# Minibinder replacements against a BadM/Rrf2 family regulator

The target was a BadM/Rrf2 family transcriptional regulator from Bacillota.

Target sequence: MRVSTRVRYGTRALVDIAEHHGNGPVCLRDIARRQKVSQPYLEQLILLLKAAGLVRSIRGARGGFVLARDPAEISMIEVMTTLGWESEVVDCVGDPGSCSRAGACGMRDFWCRLSDAVSKVVGSTTLADLMQEQAETSNSHCRPGYRRVGC

Starting binder: SREELFRRFTRLLGILAAQGDDEDDRNNEALRAVAQEVADLRERPASEAEIEAAYRRHLRRYLGQ

Structure prediction before any mutation:
Amino acid sequence: MRVSTRVRYGTRALVDIAEHHGNGPVCLRDIARRQKVSQPYLEQLILLLKAAGLVRSIRGARGGFVLARDPAEISMIEVMTTLGWESEVVDCVGDPGSCSRAGACGMRDFWCRLSDAVSKVVGSTTLADLMQEQAETSNSHCRPGYRRVGC
Amino acid sequence: SREELFRRFTRLLGILAAQGDDEDDRNNEALRAVAQEVADLRERPASEAEIEAAYRRHLRRYLGQ
């Protein structure tokens, strides 16, 4: 199991919108610059987020993107599965028929526990939790010289 | 309900997204087409019948022939 490029950058874009939402709609160019993602790829990521009802577009000269829902109500399992994440560590956990009792029966229990642990982390994590974790990593006070002067 | 139909539609989107290249799958025609239609349906007062018809059309296209 691994986290695809689409999941990684799609999640970064969503967090970026959530963190900058308080200053009005977030424009595509600023997200692309901050996240170091090409604009064409970011457009595809945002299209998926809009389709999932996680982001809305705002029209006009001061337009851009905003969250469609409260970040405390957005589970990371919803975000990641929308972006194509598959939670099973091996195929037989999610599809018992794909491994027709091959000698992994005892190992299957271990794989199930591992997949369950991953699902619990993703399912119990909200977008608000990720925003809080990112804020704590940055620091507990303002840093001179950053664009985010005014913490 | 309208929201349940969108939830089903979004699940189809996630399935298609999982089938793509995990590095830079920007050219999955099916994924883009479905995502665009779902986004458009969310932005207008589309009826449940219209949403369900769109869902069934895409489901048939990608599960059938």

Every structure and outcome below was predicted by computation, and none was measured.

## Round 1: D22T + R42A

The binder's loop residue Asp22 rested against target Ser4. Arg42, in helix 2, hydrogen-bonded to the backbone of target Ala51 and Ala52 and lay against Ala51 and Gly53. The variant scored far below the starting design, which stayed as the current lead. No reliable binding pose emerged. Alanine cannot reproduce arginine's hydrogen bonds, a likely cost, although Thr22 may have contributed.

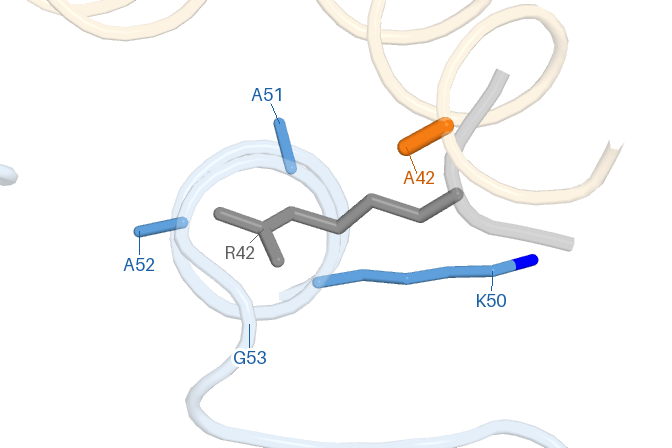
R42A beside target Lys50, Ala51, Ala52 and Gly53, with the old side chain gray, the new one orange and target residues blue. The close-ups each come from a single predicted structure, whose polar contacts are dashed; some don't hold up in repeat predictions, and the text doesn't count them.

## Round 2: R26Q + E43K

In binder helix 2, Arg26 grazed target Gln44, while Glu43 formed a salt bridge with target Lys50 and a hydrogen bond to Ser57. Predicted affinity was lower, and the binder's placement became uncertain. Reversing the charge at position 43 probably turned attraction to Lys50 into repulsion.

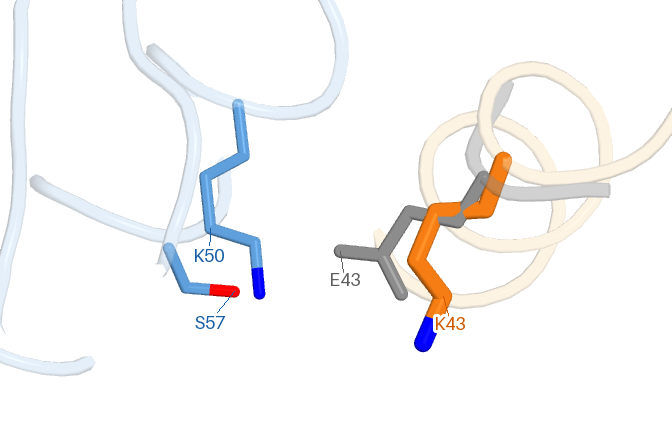
E43K with target Lys50 and Ser57.

## Round 3: G20A + A39V

The binder's Gly20, in a loop, had no consistent target contact, and Ala39 in helix 2 lay against target Lys50. This pair scored above the starting design and became the current lead. Val39 reached target Ala51 as well as Lys50, and Ala20 brushed target Arg6, although binder Glu43 lost its hydrogen bond to Ser57. Valine may have filled spare room, or alanine may have steadied the loop; the two were not separated.

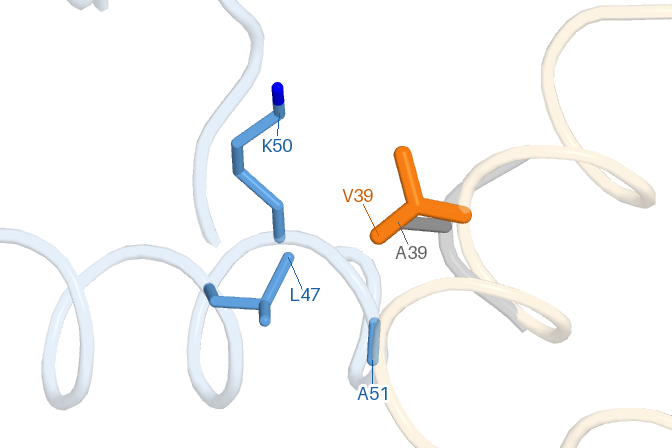
A39V near target Leu47, Lys50 and Ala51.

## Round 4: T10M + V38Q

Thr10 in binder helix 1 and Val38 in helix 2 sat against target Ala52 and Ala51, respectively. The replacements were computed to be highly unfavorable, leaving no trustworthy pose. Alanines on a target helix offer a shallow, nonpolar surface, which may have suited compact side chains better than long methionine or polar glutamine.

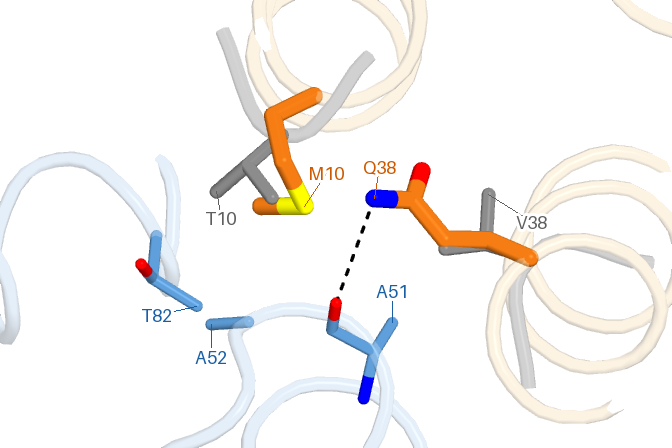
T10M + V38Q with target Ala51, Ala52 and Thr82.

## Round 5: A18H + D21Q

Ala18 in binder helix 1 contacted the target's loop residues Gly84 and Glu86, and the binder's loop residue Asp21 just reached target Arg6. The variant scored about level with the current lead and was not kept. His18 retained alanine's contacts, Gln21 met target Ser4, and both hydrogen-bonded to the Gly84 backbone. These bonds may only have replaced ones that the same groups would make with water.

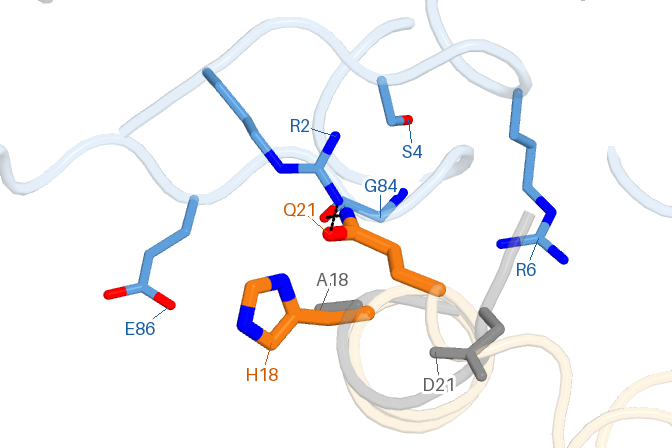
A18H + D21Q among target Arg2, Ser4, Arg6, Gly84 and Glu86.

## Round 6: Q36E + V38S

Along binder helix 2, Gln36 lightly touched target Leu47 and Val38 leaned on target Ala51. The resulting design was predicted to bind more weakly. Glu36 settled against Leu47, while Ser38 stayed on Ala51 and hydrogen-bonded to its backbone. That bond may not have repaid the loss of valine's nonpolar surface, and a charge beside leucine could also have been costly.

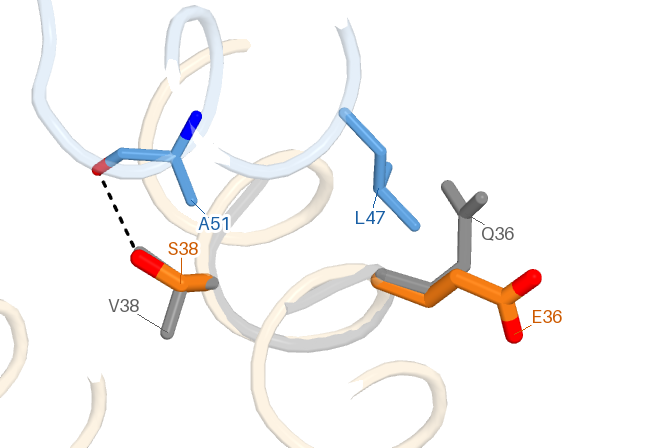
V38S + Q36E with target Leu47 and Ala51.

## Round 7: A18G + V39L

The binder's Ala18 lay on target Gly84 and Glu86, and Val39 spanned target Lys50 and Ala51. By the score, the variant was inferior to the current lead. Gly18 only skimmed Gly84, Leu39 touched Lys50 alone, and binder Glu43 lost its salt bridge to Lys50. Glycine removed packing surface and may have loosened helix 1, while the longer leucine possibly disturbed the charge pair.

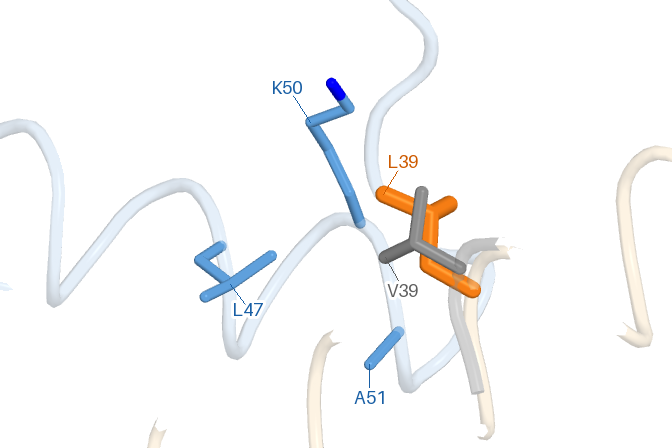
V39L beside target Leu47, Lys50 and Ala51.

## Round 8: T10I + A35F

Binder Thr10 contacted target Ala52, and Ala35 in helix 2 faced target Leu47. Predicted affinity fell sharply, and no dependable complex was modelled. If alanine allowed helix 2 to lie close to the target, a phenyl ring could have forced the two apart. The extra bulk of Ile10 was another possible cause.

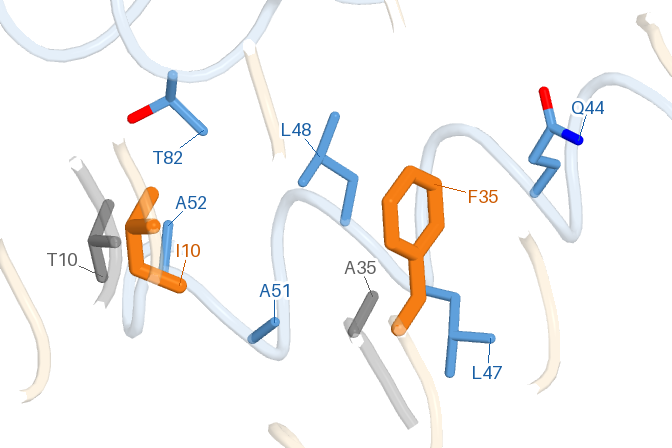
T10I + A35F with target Gln44, Leu47, Leu48, Ala51, Ala52 and Thr82.

## Round 9: R32K + V38Y

Arg32 in binder helix 2 made glancing contact with target Gln44 and Leu47, while Val38 covered target Ala51. The pair scored far below the current lead, with no convincing pose. Lysine preserved the charge at a marginal contact, so the likelier problem was fitting tyrosine's ring into the space that valine had occupied.

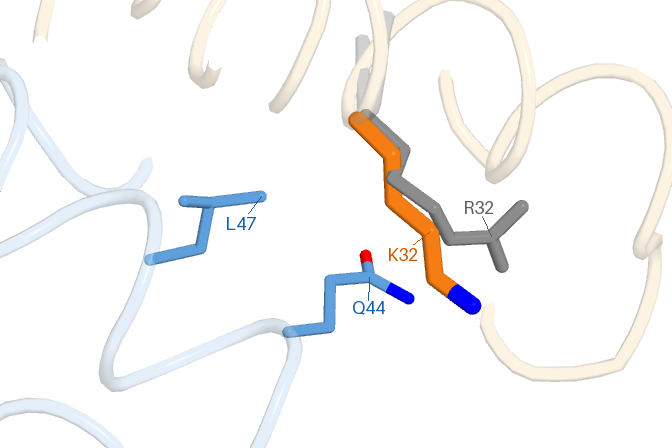
R32K near target Gln44 and Leu47.

## Round 10: A20D + A35V

The binder's Ala20 brushed target Arg6, and Ala35 sat against target Leu47. These replacements were computed to be strongly unfavorable, and the binder could not be placed reliably. Aspartate near an arginine brought no evident benefit. Even valine may have been too wide at position 35, where it is also a poorer helix former than alanine, though Asp20 could have upset the loop.

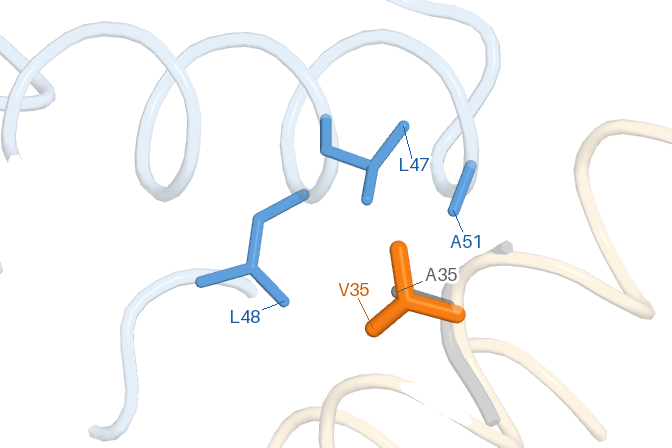
A35V with target Leu47, Leu48 and Ala51.

## Round 11: A20G + E43L

Binder Ala20, at the edge of target Arg6, reverted to glycine, and leucine took the place of Glu43, the salt-bridge partner of target Lys50. The design was predicted to bind more weakly. Gly20 formed a backbone hydrogen bond to Arg6, but Leu43 found no lasting target contact. As in round 2, losing the negative charge near Lys50 was a plausible cause.

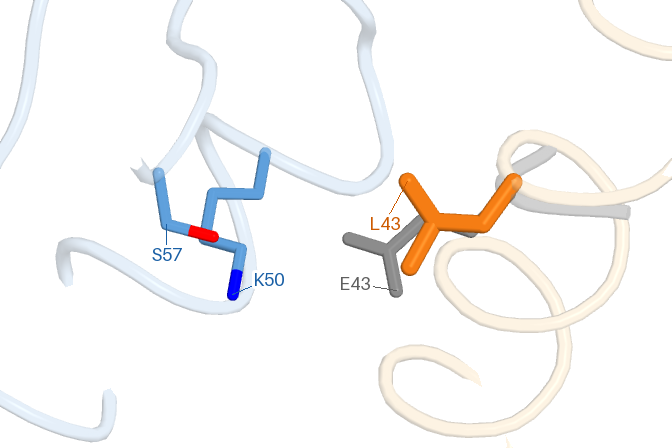
E43L beside target Lys50 and Ser57.

## Round 12: D22E + E43Q

In the current lead, Asp22 only grazed target Arg6, whereas Glu43 paired with target Lys50. The variant scored below that design. Glu22 made a faint contact with target Thr5, and Gln43 merely skimmed Lys50 and Ser57. Glutamine has nearly the shape of glutamate, which suggested that the charge itself mattered, although the longer side chain at position 22 may have shared the cost.

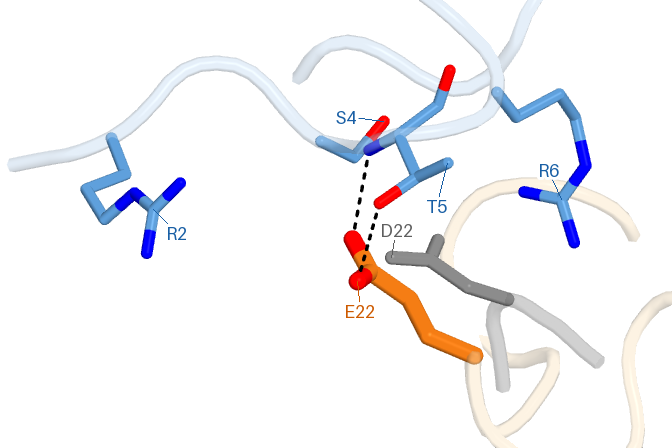
D22E with target Arg2, Ser4, Thr5 and Arg6.

## Round 13: V38I + L59K

Binder Val38 rested on target Ala51, while Leu59 in helix 3 had no regular contact with the target. Predicted affinity was higher, and the variant became the current lead. Ile38 stayed on Ala51, Lys59 remained off the interface, and binder Leu13 gained packing against target Leu48. Isoleucine keeps valine's branched, nonpolar character with one more carbon, which may have improved the fit. An indirect effect of Lys59 could not be excluded.

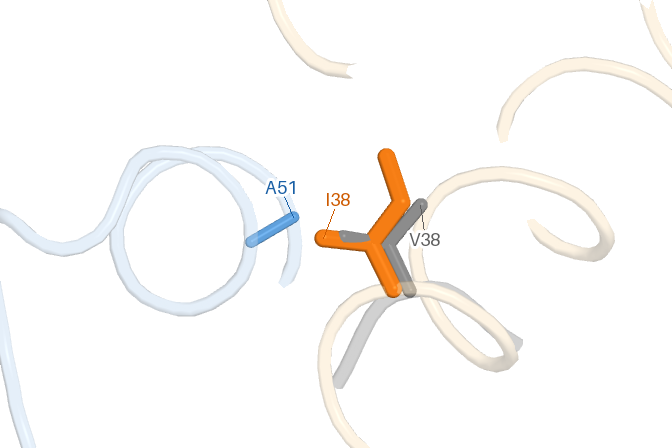
V38I against target Ala51.

## Round 14: A17D + L31I

Ala17 in binder helix 1 hydrogen-bonded through its backbone to target Arg6, and Leu31 in helix 2 contacted target Leu48. The variant was markedly inferior by the score and had no reliable pose. Aspartate may have been hard to accommodate where the backbone came so close to the target. Isoleucine, which branches nearer the backbone than leucine, may also have fitted Leu48 poorly.

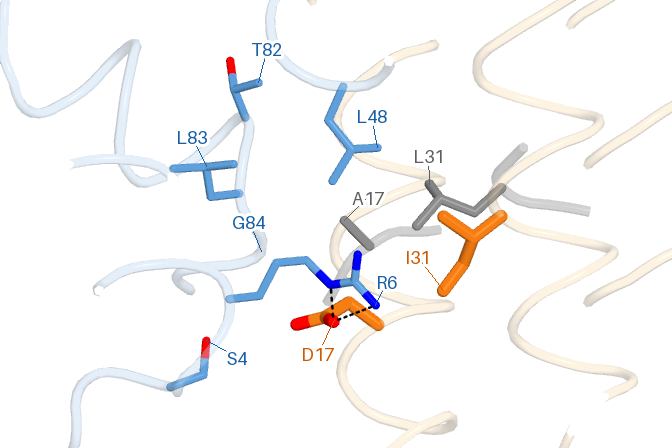
A17D + L31I with target Ser4, Arg6, Leu48, Thr82, Leu83 and Gly84.

## Round 15: A35M + R42W

Binder Ala35 lay against target Leu47, and Arg42 touched target Ala51 and hydrogen-bonded to the backbone of Ala51 and Ala52. The design was predicted to bind far more weakly, and its position on the target was unresolved. Methionine probably crowded position 35 despite its flexibility, and rigid tryptophan was unlikely to reproduce arginine's hydrogen bonds. Either could have been enough.

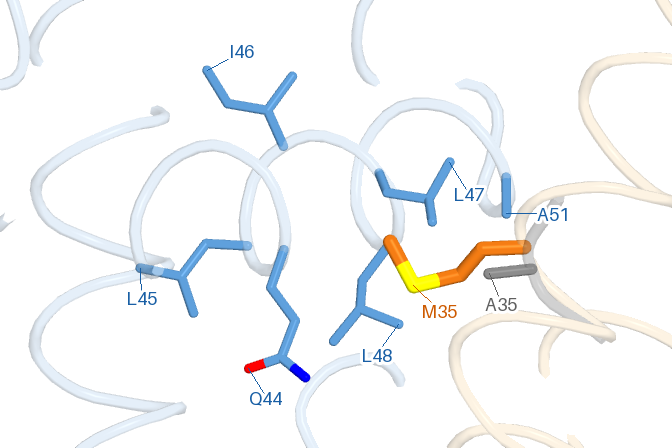
A35M, with the variant laid onto the earlier design's pose, near target Gln44, Leu47, Leu48 and Ala51.

## Round 16: T10V + N27A

The binder's Thr10 sat on target Ala52, and Asn27 in helix 2 made no stable target contact. The pair was computed to be favorable and was carried forward as the current lead. Val10 remained on Ala52, and Ala27 stayed off the interface. Binder Asn28 gained a hydrogen bond to target Arg6, while Arg42 lost its packing on Ala51 and its bond to Ala52.

Valine swaps threonine's hydroxyl for a methyl at similar size, which plausibly suited the nonpolar Ala52. Alanine may also have stabilized helix 2, so neither replacement could take sole credit.

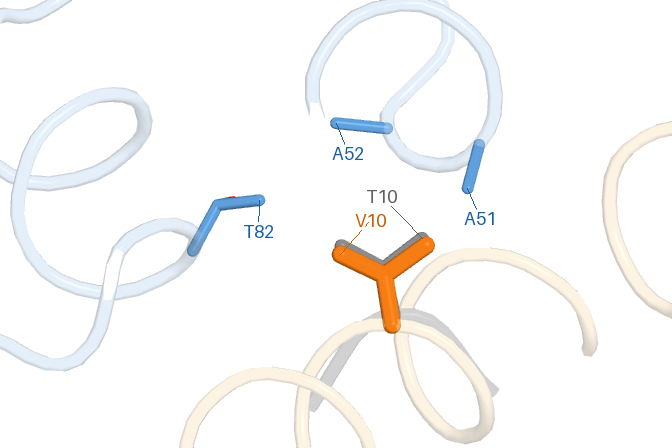
T10V with target Ala51, Ala52 and Thr82.

## Round 17: V10I + L13H

In binder helix 1, Val10 contacted target Ala52 and Leu13 contacted target Leu48. Predicted affinity was much lower. Ile10 reached both Ala51 and Ala52, and His13 stayed on Leu48. Elsewhere, binder Ala17 lost contact with target Leu83, and the hydrogen bonds from the Ala20 backbone and Asn28 to target Arg6 disappeared. Extra bulk at position 10 or a polar ring against leucine may have shifted the binder away from these partners.

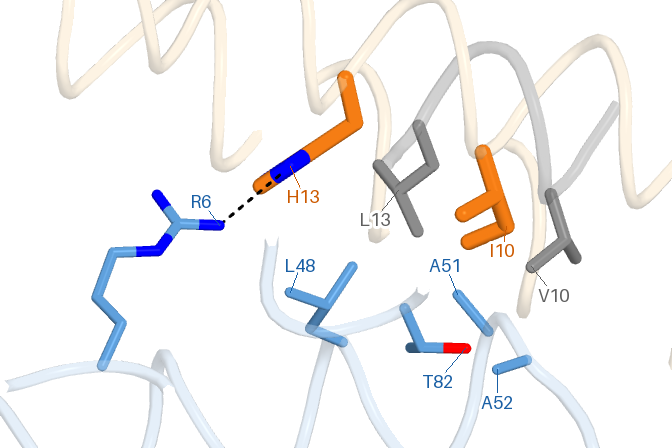
V10I + L13H among target Arg6, Leu48, Ala51, Ala52 and Thr82.

## Round 18: A20Q + R42L

The backbone of binder Ala20 hydrogen-bonded to target Arg6, and Arg42 bonded to the backbone of target Ala51. The variant scored well below the current lead, by a wide margin. Gln20 only brushed Arg6, Leu42 touched Ala51 without a hydrogen bond, and binder Ala17 came away from target Leu83. Nonpolar contact apparently did not make up for the polar links lost on either side of the site.

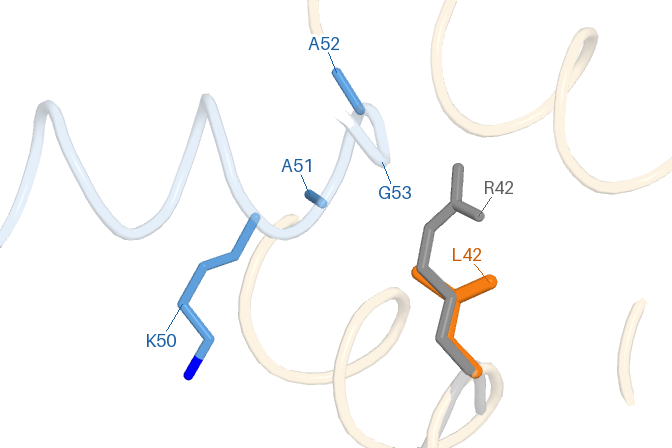
R42L with target Lys50, Ala51, Ala52 and Gly53.

## Round 19: A20V + A35L

Binder Ala20 held its backbone hydrogen bond to target Arg6, and Ala35 faced target Leu47. The replacements were computed to be very unfavorable, and no credible pose was found. Leucine fared like the other larger residues at position 35, consistent with a tight gap, while branched valine may have strained the loop at position 20.

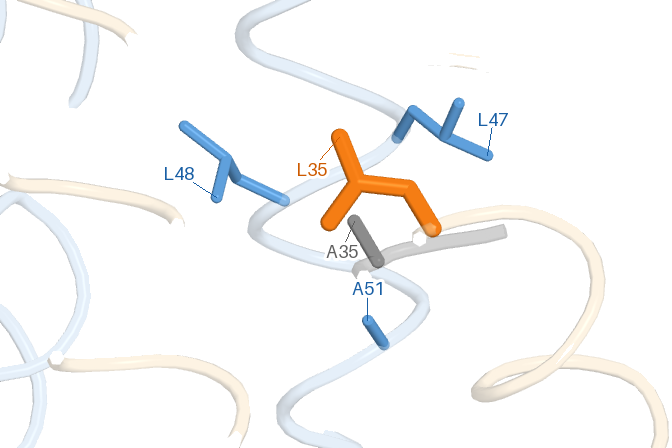
A35L beside target Leu47, Leu48 and Ala51.

## The resulting design

The best design came from round 16 and carried T10V + G20A + N27A + V38I + A39V + L59K. It scored far above the starting binder, and its interface was predicted with confidence.

Final sequence: SREELFRRFVRLLGILAAQADDEDDRANEALRAVAQEIVDLRERPASEAEIEAAYRRHKRRYLGQ

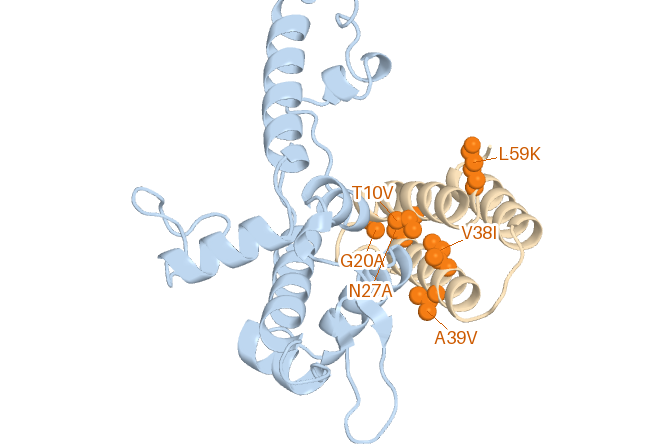
The whole final complex, with the target pale blue, the binder pale orange and side chains that differ from the start as orange spheres.

## What the predictions favored

The predictions favored compact nonpolar side chains against the target helix bearing Leu47, Leu48, Ala51 and Ala52. Binder Val10 covered Ala52, Leu13 and Leu31 met Leu48, Ile38 lay on Ala51, and Val39 spanned Lys50 and Ala51. Ala35 and Gln36 sat against Leu47, and every variant that enlarged Ala35 scored far lower.

Polar contacts flanked this patch. The predictions favored keeping binder Arg42 for its hydrogen bond to the target's Ala51 backbone and Glu43 for its salt bridge with Lys50. Target Arg6 was held by the backbones of binder Ala17 and Ala20, by Asn28 and by a salt bridge from Asp22. Alanine served well at positions 17 and 20, while position 18, against target Gly84 and Glu86, tolerated histidine alongside Gln21.

The changes to avoid, by these predictions, were anything larger than valine at position 10 or alanine at 20 and 35, polar or aromatic residues at 38, and loss of Arg42 or Glu43. Because replacements always came in pairs, patterns that recurred across rounds were firmer guides than any single result.